# Reading the interface between a minibinder and FliW

The starting design is a 64-residue minibinder of three helices, modelled against the flagellar assembly factor FliW from Acidobacteriota. Every structure and binding effect described here is computed, and none has been measured.

Target sequence, possibly a single domain: MIKVPSITFGDIEIDDHKVYQFDKGIPGLRGIHKYAIVEAEDTEPVKWLQALEPPYITLMMLDPAIVDSDYSVNLTDEHLKILGNPTMQEVFLMVLIVVPEDAHNMTANLLAPLVFNLAARKALQVVVEGSPEMLRVKVIKD

Starting binder: MSSKSLEEIGELILEMLRNYVKNGGDPRIAARQFYGGDAEDDEEYEKRVEEYAKELESIKEAFR

Modelled complex:
Amino acid sequence: MIKVPSITFGDIEIDDHKVYQFDKGIPGLRGIHKYAIVEAEDTEPVKWLQALEPPYITLMMLDPAIVDSDYSVNLTDEHLKILGNPTMQEVFLMVLIVVPEDAHNMTANLLAPLVFNLAARKALQVVVEGSPEMLRVKVIKD
Amino acid sequence: MSSKSLEEIGELILEMLRNYVKNGGDPRIAARQFYGGDAEDDEEYEKRVEEYAKELESIKEAFR
């Protein structure tokens, strides 16, 4: 068990076996390599990506299927190598979200999904081929 | 079982953000956590974090 002073959740304990390694980090947070996924009932279906290193920030994610049910990505051989060469069944995707001052305008970043290897516990943020509007896709449709 | 809409969940998240800043939380850390997800690269990320941090500083001042 790892003790984490989460900015979001206070003092929590994380199972060592649930730690994901981001060898390349995440843009803007390149020095942080260890994260865990935390689920909070009050904010389901949002998943929280909890940094396990200072400053212990907690990023917000959604399953991209919630935003676009046909969403999929193609991973290069280099992506797969960084991820520990997963099978397709060992991979799942999440997308970071941003909640602006008006929550109705919540967006998801479908241009740069997070890819997780469940088996090897490695993860990577991947920029996919797509148009600029995929960077800020509205989650709540008008 | 959650019955909240995504909009209601977003409003809860914003309240968590406001409470963090109101209780003395660092606006730049808050900006990284709540607004950093849609940057294309490291340079844009830092620019957006600074923009949101200034906005959060303004919100923090309003709670005084």

The binder's first helix lays Leu6, Ile13 and Leu14 against largely nonpolar target surface. From helix 2, binder Gln33 hydrogen-bonds to target Thr8 and Thr58. The following loop reaches target Asn109, Leu135 and Arg136, and helix 3 sits beside target Gly28 and Arg30.

Each mutant is built on and compared with the reference, meaning the best design so far. Substitutions always refer to the binder.

## Contacts along the helices

What is the expected effect of p.Tyr20Ala + p.Phe34Tyr + p.Asp42Thr on binding?

Prediction: Expected to diminish it greatly. In the reference, binder Tyr20 rests on target Ile7, Phe34 on target Met60, and Asp42 pairs with target Arg30 while hydrogen-bonding to the target's Gly28 backbone. The mutant cannot be placed reliably. Losing a ring and a charge could explain that, but no single substitution can be blamed.

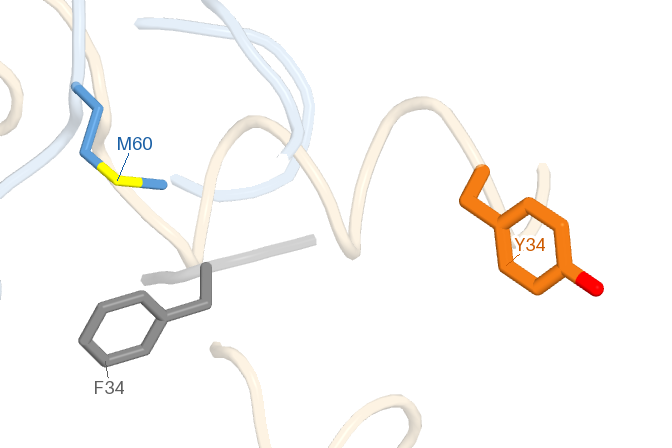
p.Phe34Tyr beside target Met60, with the mutant overlaid on the reference pose, the old side chain gray, the new one orange and target residues blue. Dashes in these pictures mark polar contacts in a single prediction; a bond that most other predictions lack is treated as absent in the text.

How would you describe the impact of p.Ile13Met + p.Tyr35Glu + p.Tyr45Ser?

Prediction: Negative, most likely. Binder Ile13 touches target Val46, Trp48, Met60 and Val99, whereas methionine keeps only Trp48 and Met60. Binder Glu35 merely grazes target Val98, where tyrosine packed, and Ser45 lets go of target Gly28. The pose shifts, and a new salt bridge from binder Lys4 to target Asp42 apparently cannot repay the lost packing.

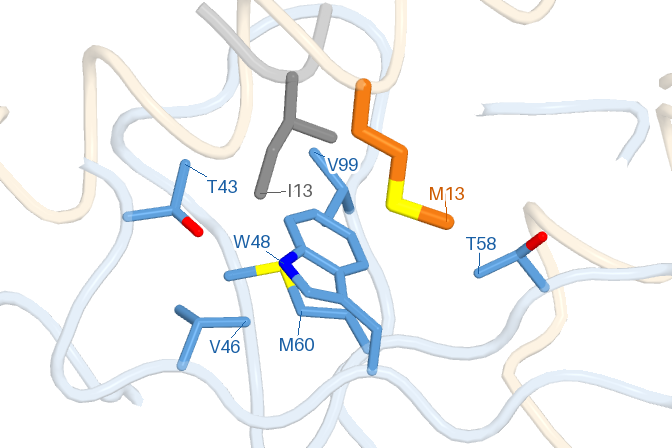
p.Ile13Met among target Val46, Trp48, Met60 and Val99.

Weaker or stronger: the binder with p.Glu44Arg?

Prediction: Neither. Binder Glu44 forms a salt bridge with target Arg136, while arginine finds no lasting partner. The bridge therefore seems to contribute little, as is common for ion pairs exposed to water. The reference stays.

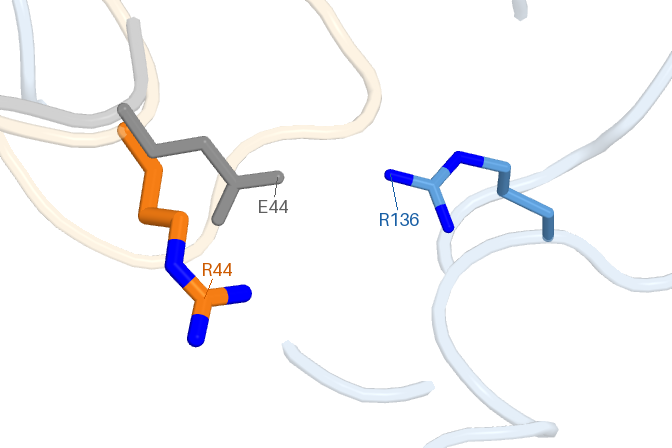
p.Glu44Arg near target Arg136.

## The loop after helix 2 and its surroundings

In brief, what should p.Gly37Lys do to binding?

Prediction: Expected to diminish it sharply. Binder Gly37 hydrogen-bonds through its backbone to target Asn109, and with lysine no dependable pose emerges. A long, charged side chain probably fits poorly beside nonpolar target Leu96 and Val98.

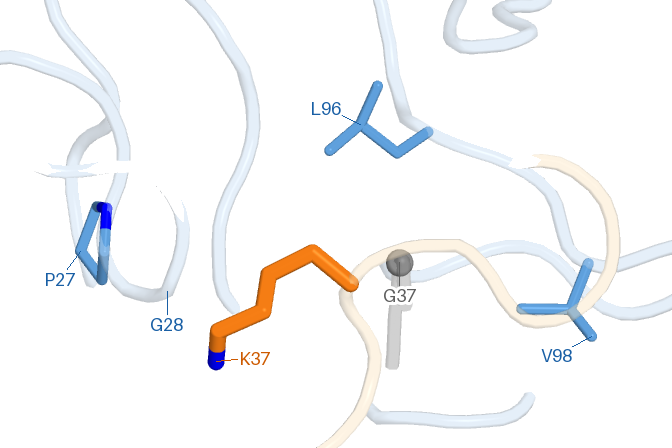
p.Gly37Lys near target Leu96 and Val98.

What impact would p.Ser2Ala + p.Gly37Trp + p.Asp38Asn have?

Prediction: Negative, most likely. Binder Trp37 keeps the backbone bond and adds contact with target Leu96, so a large residue can be accommodated. Binder Asn38, however, gives up aspartate's packing on target Val98 and its salt bridge to target Arg136. Binder Ser2 had little contact to lose. The neutralized charge is a plausible cause, though it is not isolated here.

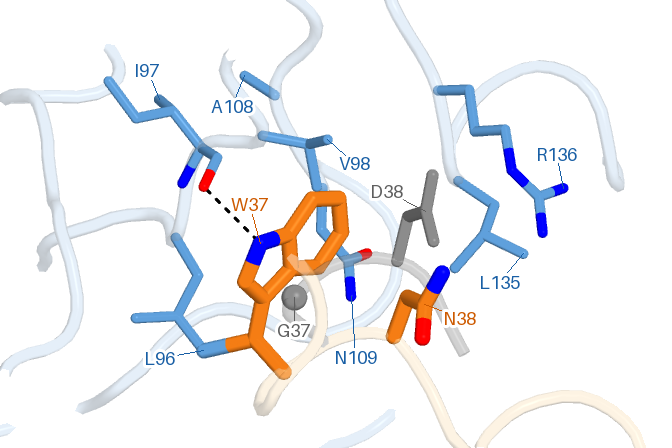
p.Gly37Trp + p.Asp38Asn beside target Leu96, Val98, Asn109 and Arg136.

Is the binder weaker or stronger with p.Tyr20Leu + p.Asp38Trp + p.Glu46Thr?

Prediction: Much weaker. The mutant has no trustworthy placement. Binder Glu46 only brushes target Gly28, so suspicion falls more on losing the Tyr20 ring over target Ile7 and on putting a bulky, neutral residue where Asp38 meets target Arg136.

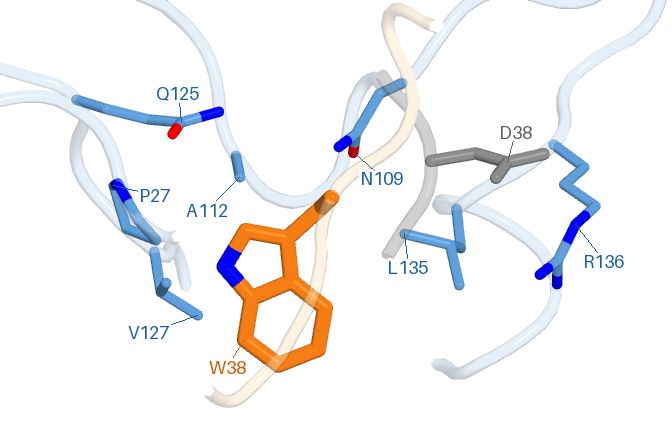
p.Asp38Trp near target Asn109, Leu135 and Arg136.

What effect on binding is expected from p.Gly37Glu?

Prediction: Expected to diminish it greatly. Like lysine, glutamate leaves the pose unresolved, where glycine bonded to target Asn109. Since both signs of charge fare badly, the likely cost is shedding water from a charged group beside nonpolar target residues.

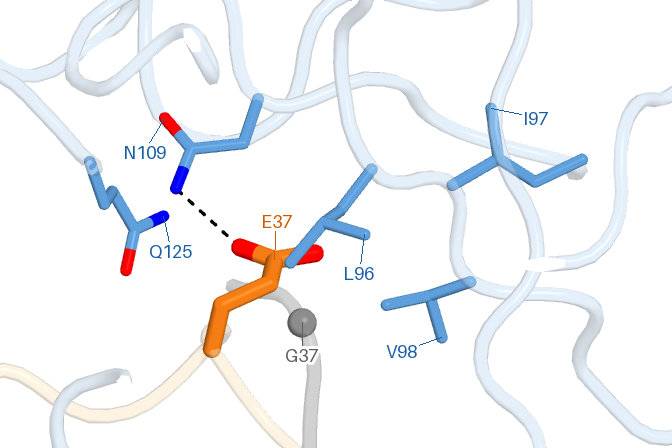
p.Gly37Glu near target Leu96, Ile97, Val98 and Asn109.

## The face of helix 1

How would you rate the impact of p.Ile13Leu + p.Tyr20Thr + p.Asp42Met?

Prediction: Strongly negative, most likely. No convincing complex results. Leucine preserves the hydrophobicity of binder Ile13 but branches differently against target Trp48 and Met60. Threonine offers target Ile7 less surface than tyrosine, and methionine cannot form a salt bridge with target Arg30. Any of these could contribute.

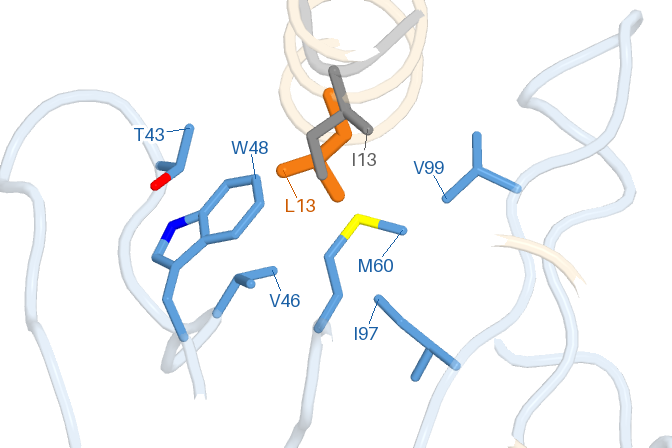
p.Ile13Leu among target Val46, Trp48, Met60 and Val99.

Weaker or stronger: the binder with p.Ile13Thr + p.Glu40Arg + p.Asp42Ala?

Prediction: Far weaker. Again the placement is uncertain. Threonine brings a hydroxyl to binder Ile13's nonpolar site, arginine reverses the charge of the residue lying on target Leu135, and alanine removes the partner of target Arg30. Their separate costs remain unknown.

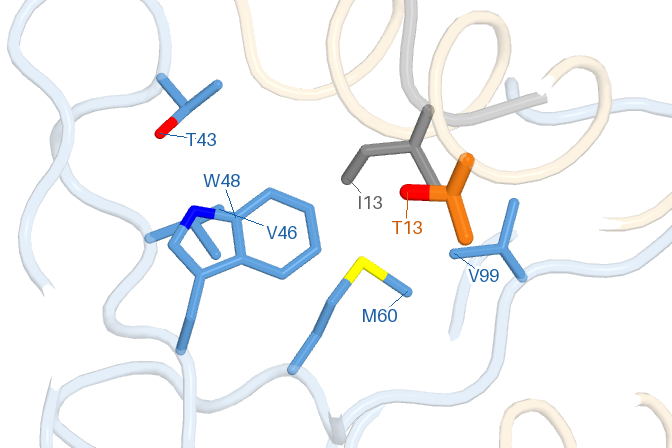
p.Ile13Thr among target Val46, Trp48, Met60 and Val99.

What is p.Gly10Phe expected to do to binding?

Prediction: Expected to diminish it. Binder Gly10 lies just within reach of target Val99, Ala103 and Met106, and the mutant yields no reliable pose. What looks like a gap to fill may be the clearance that lets the helix lie close.

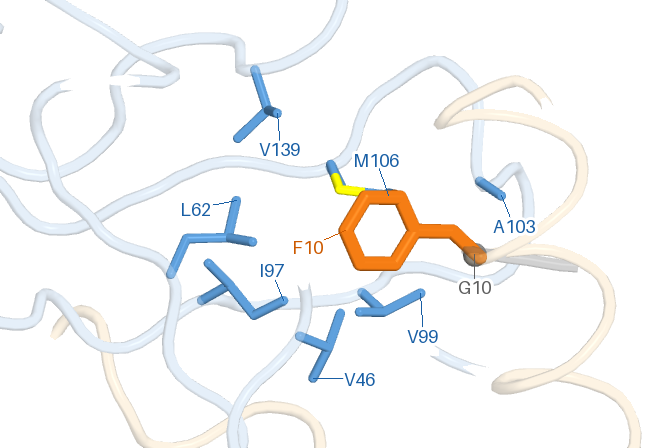
p.Gly10Phe near target Val99, Ala103 and Met106.

How would you describe the impact of p.Leu6Ala?

Prediction: Negative, most likely. Binder Leu6 spans target Pro45 and Ile140, but alanine reaches only Ile140. This lone substitution suggests that the longer side chain pays its way by covering nonpolar surface.

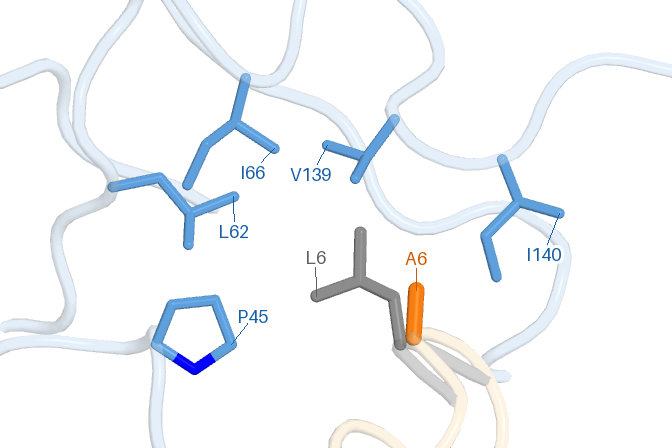
p.Leu6Ala beside target Pro45 and Ile140.

## The loop and the flanking helices

Does p.Asp38Glu make the binder weaker or stronger?

Prediction: Weaker. Binder Glu38 retains the salt bridge to target Arg136 but loses aspartate's packing on target Val98 and Arg136, along with a backbone hydrogen bond. Charge alone seems insufficient, and one extra methylene probably spoils the close fit.

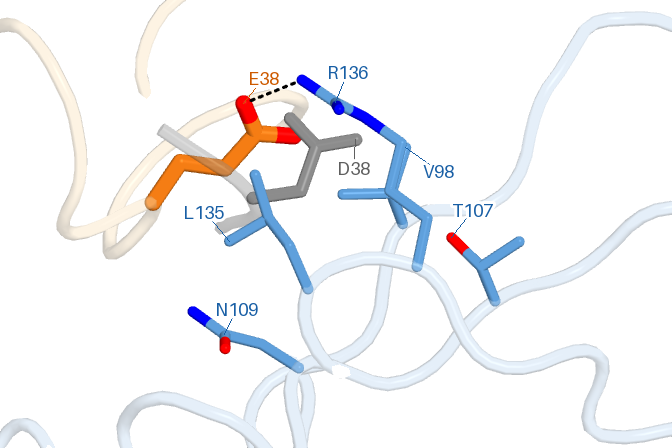
p.Asp38Glu beside target Val98 and Arg136.

What is the expected effect of p.Leu6Val + p.Arg32Trp + p.Gly37Trp?

Prediction: Expected to diminish binding severely. The mutant finds no credible pose. Valine shortens the binder's reach toward target Pro45, and tryptophan replaces binder Arg32, which hydrogen-bonds to the target's Gly28 backbone. Binder Trp37 allowed a pose earlier, so it is unlikely to be the whole explanation.

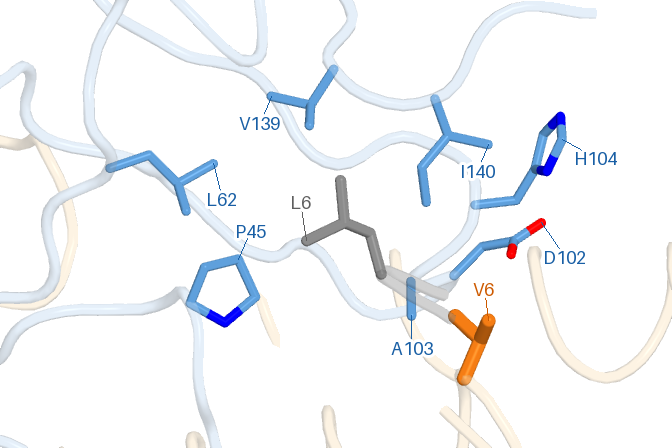
p.Leu6Val near target Pro45 and Ile140, with the mutant overlaid on the reference pose.

How would you judge the impact of p.Glu40Tyr?

Prediction: Positive, most likely. Both side chains lie on target Leu135, but an aromatic ring plausibly suits leucine better than a carboxylate does. Nearby, binder Ala39 gains a backbone hydrogen bond to target Asn109, Asp42 settles against target Arg30, and Tyr45 reaches target Leu29. These gains appear to outweigh the loss of binder Asp38's backbone bond and Ile13's contact with target Val46. This mutant becomes the reference.

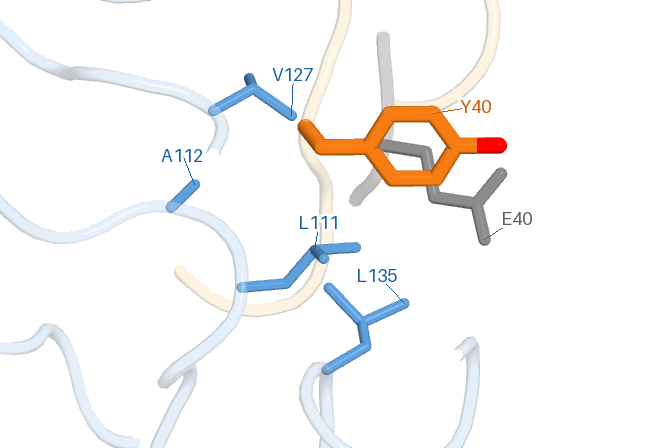
p.Glu40Tyr beside target Ala112, Val127 and Leu135.

Weaker or stronger: the binder with p.Leu6Trp + p.Leu14Asp + p.Gly37Ile?

Prediction: Much weaker. Binder Trp6 extends leucine's contacts to target Leu62, Ile66, Met106 and Val139, and Ile37 adds packing around target Leu96 and Val98. Yet binder Asp14 abandons leucine's seat on target Val99 to Ala103 and only grazes Glu101, a like charge. That mismatch may dominate, though the larger residues could also strain the fit. More contact does not guarantee a better design.

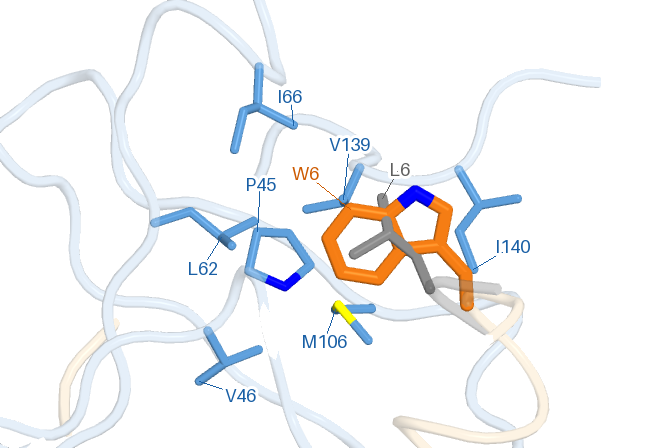
p.Leu6Trp among target Pro45, Leu62, Ile66, Met106, Val139 and Ile140.

## Helices 2 and 3 and the loop between them

How is binding expected to respond to p.Phe34Tyr + p.Glu44Ala + p.Tyr45Phe?

Prediction: Expected to be enhanced. Binder Tyr34 still rests on target Met60, and Phe45 keeps tyrosine's contacts with target Pro27, Gly28 and Leu29. Binder Glu44 has no steady partner in this reference, and neither does alanine. Binder Gln33 gains contact with target Ile7, but the contacts do not clearly explain the improvement. All three substitutions enter the reference, which also suggests that p.Phe34Tyr was not the first mutant's main problem.

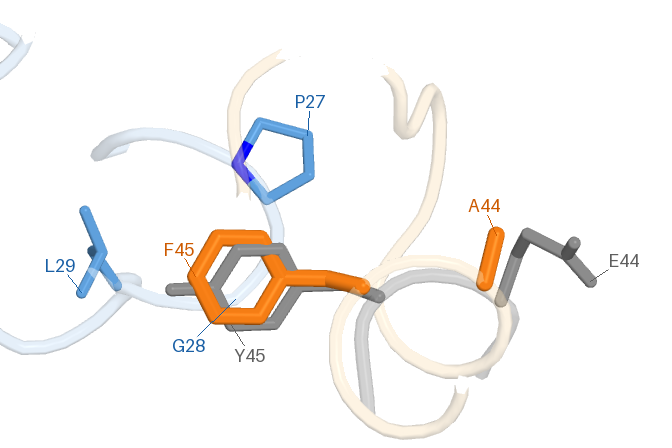
p.Tyr45Phe + p.Glu44Ala near target Pro27, Gly28 and Leu29.

What would be the impact of p.Leu6Phe + p.Gln33Tyr + p.Phe45Glu?

Prediction: Strongly negative, most likely. The pose is no longer well defined. Binder Gln33 hydrogen-bonds to target Thr8 and the Thr58 backbone, an arrangement tyrosine is unlikely to copy. Glutamate puts a charge where binder Phe45 covers target Pro27 to Leu29, and phenylalanine enlarges Leu6 beside target Pro45. The blame cannot be divided.

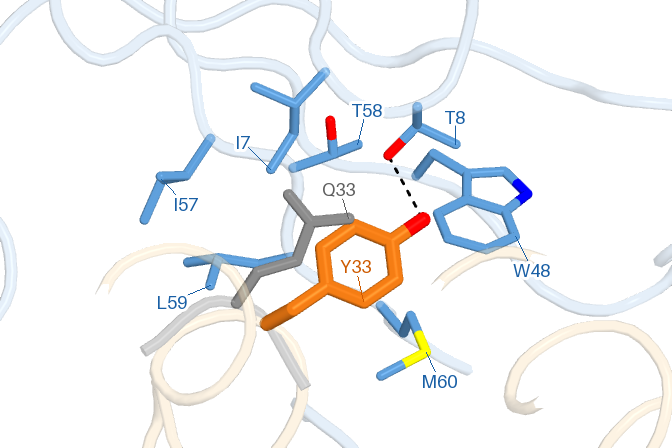
p.Gln33Tyr near target Ile7, Thr8, Ile57 and Thr58.

Is the binder weaker or stronger with p.Asp38Ala?

Prediction: Weaker. Binder Ala38 makes only glancing contact where aspartate packs on target Val98 and pairs with target Arg136. Together with the glutamate mutant, this suggests a site that needs a negative charge on a short side chain.

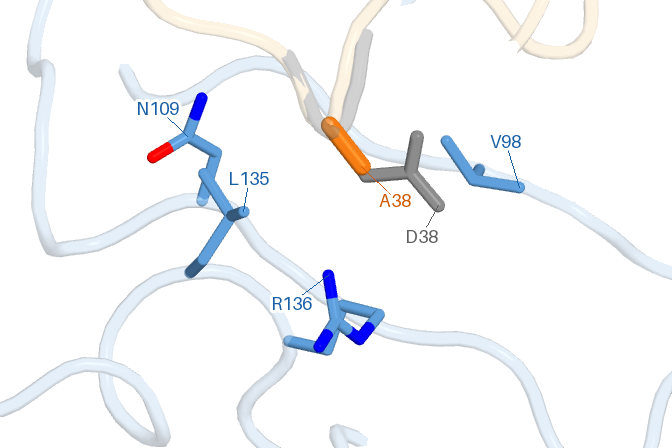
p.Asp38Ala near target Val98, Asn109, Leu135 and Arg136.

What is the expected effect of p.Arg32Met + p.Glu55Tyr + p.Glu57Gln?

Prediction: Expected to enhance binding. Binder Tyr55 hydrogen-bonds to target Glu101, where glutamate offered only a like charge. Binder Arg32 touches the target only lightly in this reference, as does Met32, now near target Leu29, Pro55, Ile57 and Leu59. Neither residue at binder position 57 holds a contact. The new hydrogen bond is an attractive explanation, but it is not tested alone. All three substitutions are kept.

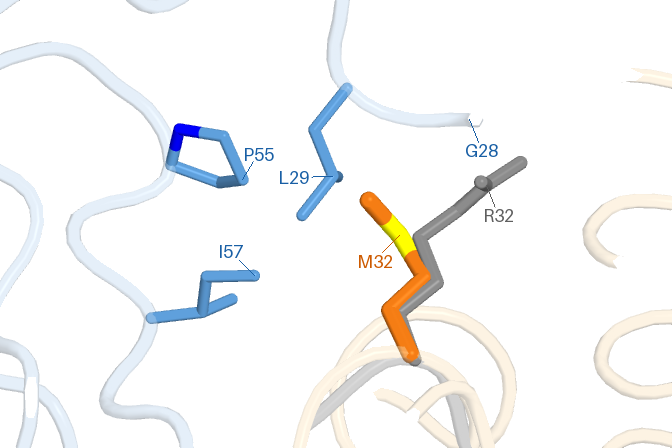
p.Arg32Met near target Gly28, Leu29, Pro55 and Ile57.

## What FliW wants from a binder

That last mutant is the best overall, with a confidently modelled interface and predicted binding far better than the starting design's. It carries p.Arg32Met + p.Phe34Tyr + p.Glu40Tyr + p.Glu44Ala + p.Tyr45Phe + p.Glu55Tyr + p.Glu57Gln.

Final binder: MSSKSLEEIGELILEMLRNYVKNGGDPRIAAMQYYGGDAYDDEAFEKRVEEYAKYLQSIKEAFR

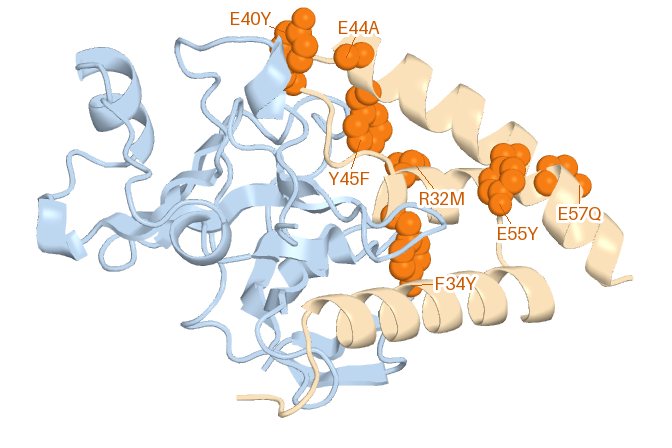
The final complex, with the target pale blue, the binder pale orange and side chains that differ from the start as orange spheres.

The predictions favor a nonpolar first helix, with binder Leu6 across target Pro45 and Ile140, Ile13 against target Trp48 and Met60, Leu14 beside target Val99, and glycine at position 10. In the loop, they favor binder Gly37 at target Asn109, Asp38 at target Arg136, and Tyr40 on target Leu135, the only improvement traced to a single substitution.

Evidence from combined substitutions is less certain. It supports keeping binder Gln33 for target Thr8 and Thr58, Asp42 for target Arg30, and aromatic rings at binder positions 20, 34, 35 and 45. A neutral hydrogen-bond donor at binder position 55 appears to suit target Glu101, while position 44 is tolerant.

The binder changes to avoid, by these predictions, are charge at position 37, bulk at 10, trimming Leu6, and lengthening or neutralizing Asp38. Acidic residues at the nonpolar contacts of positions 14, 35 and 45 also look unpromising.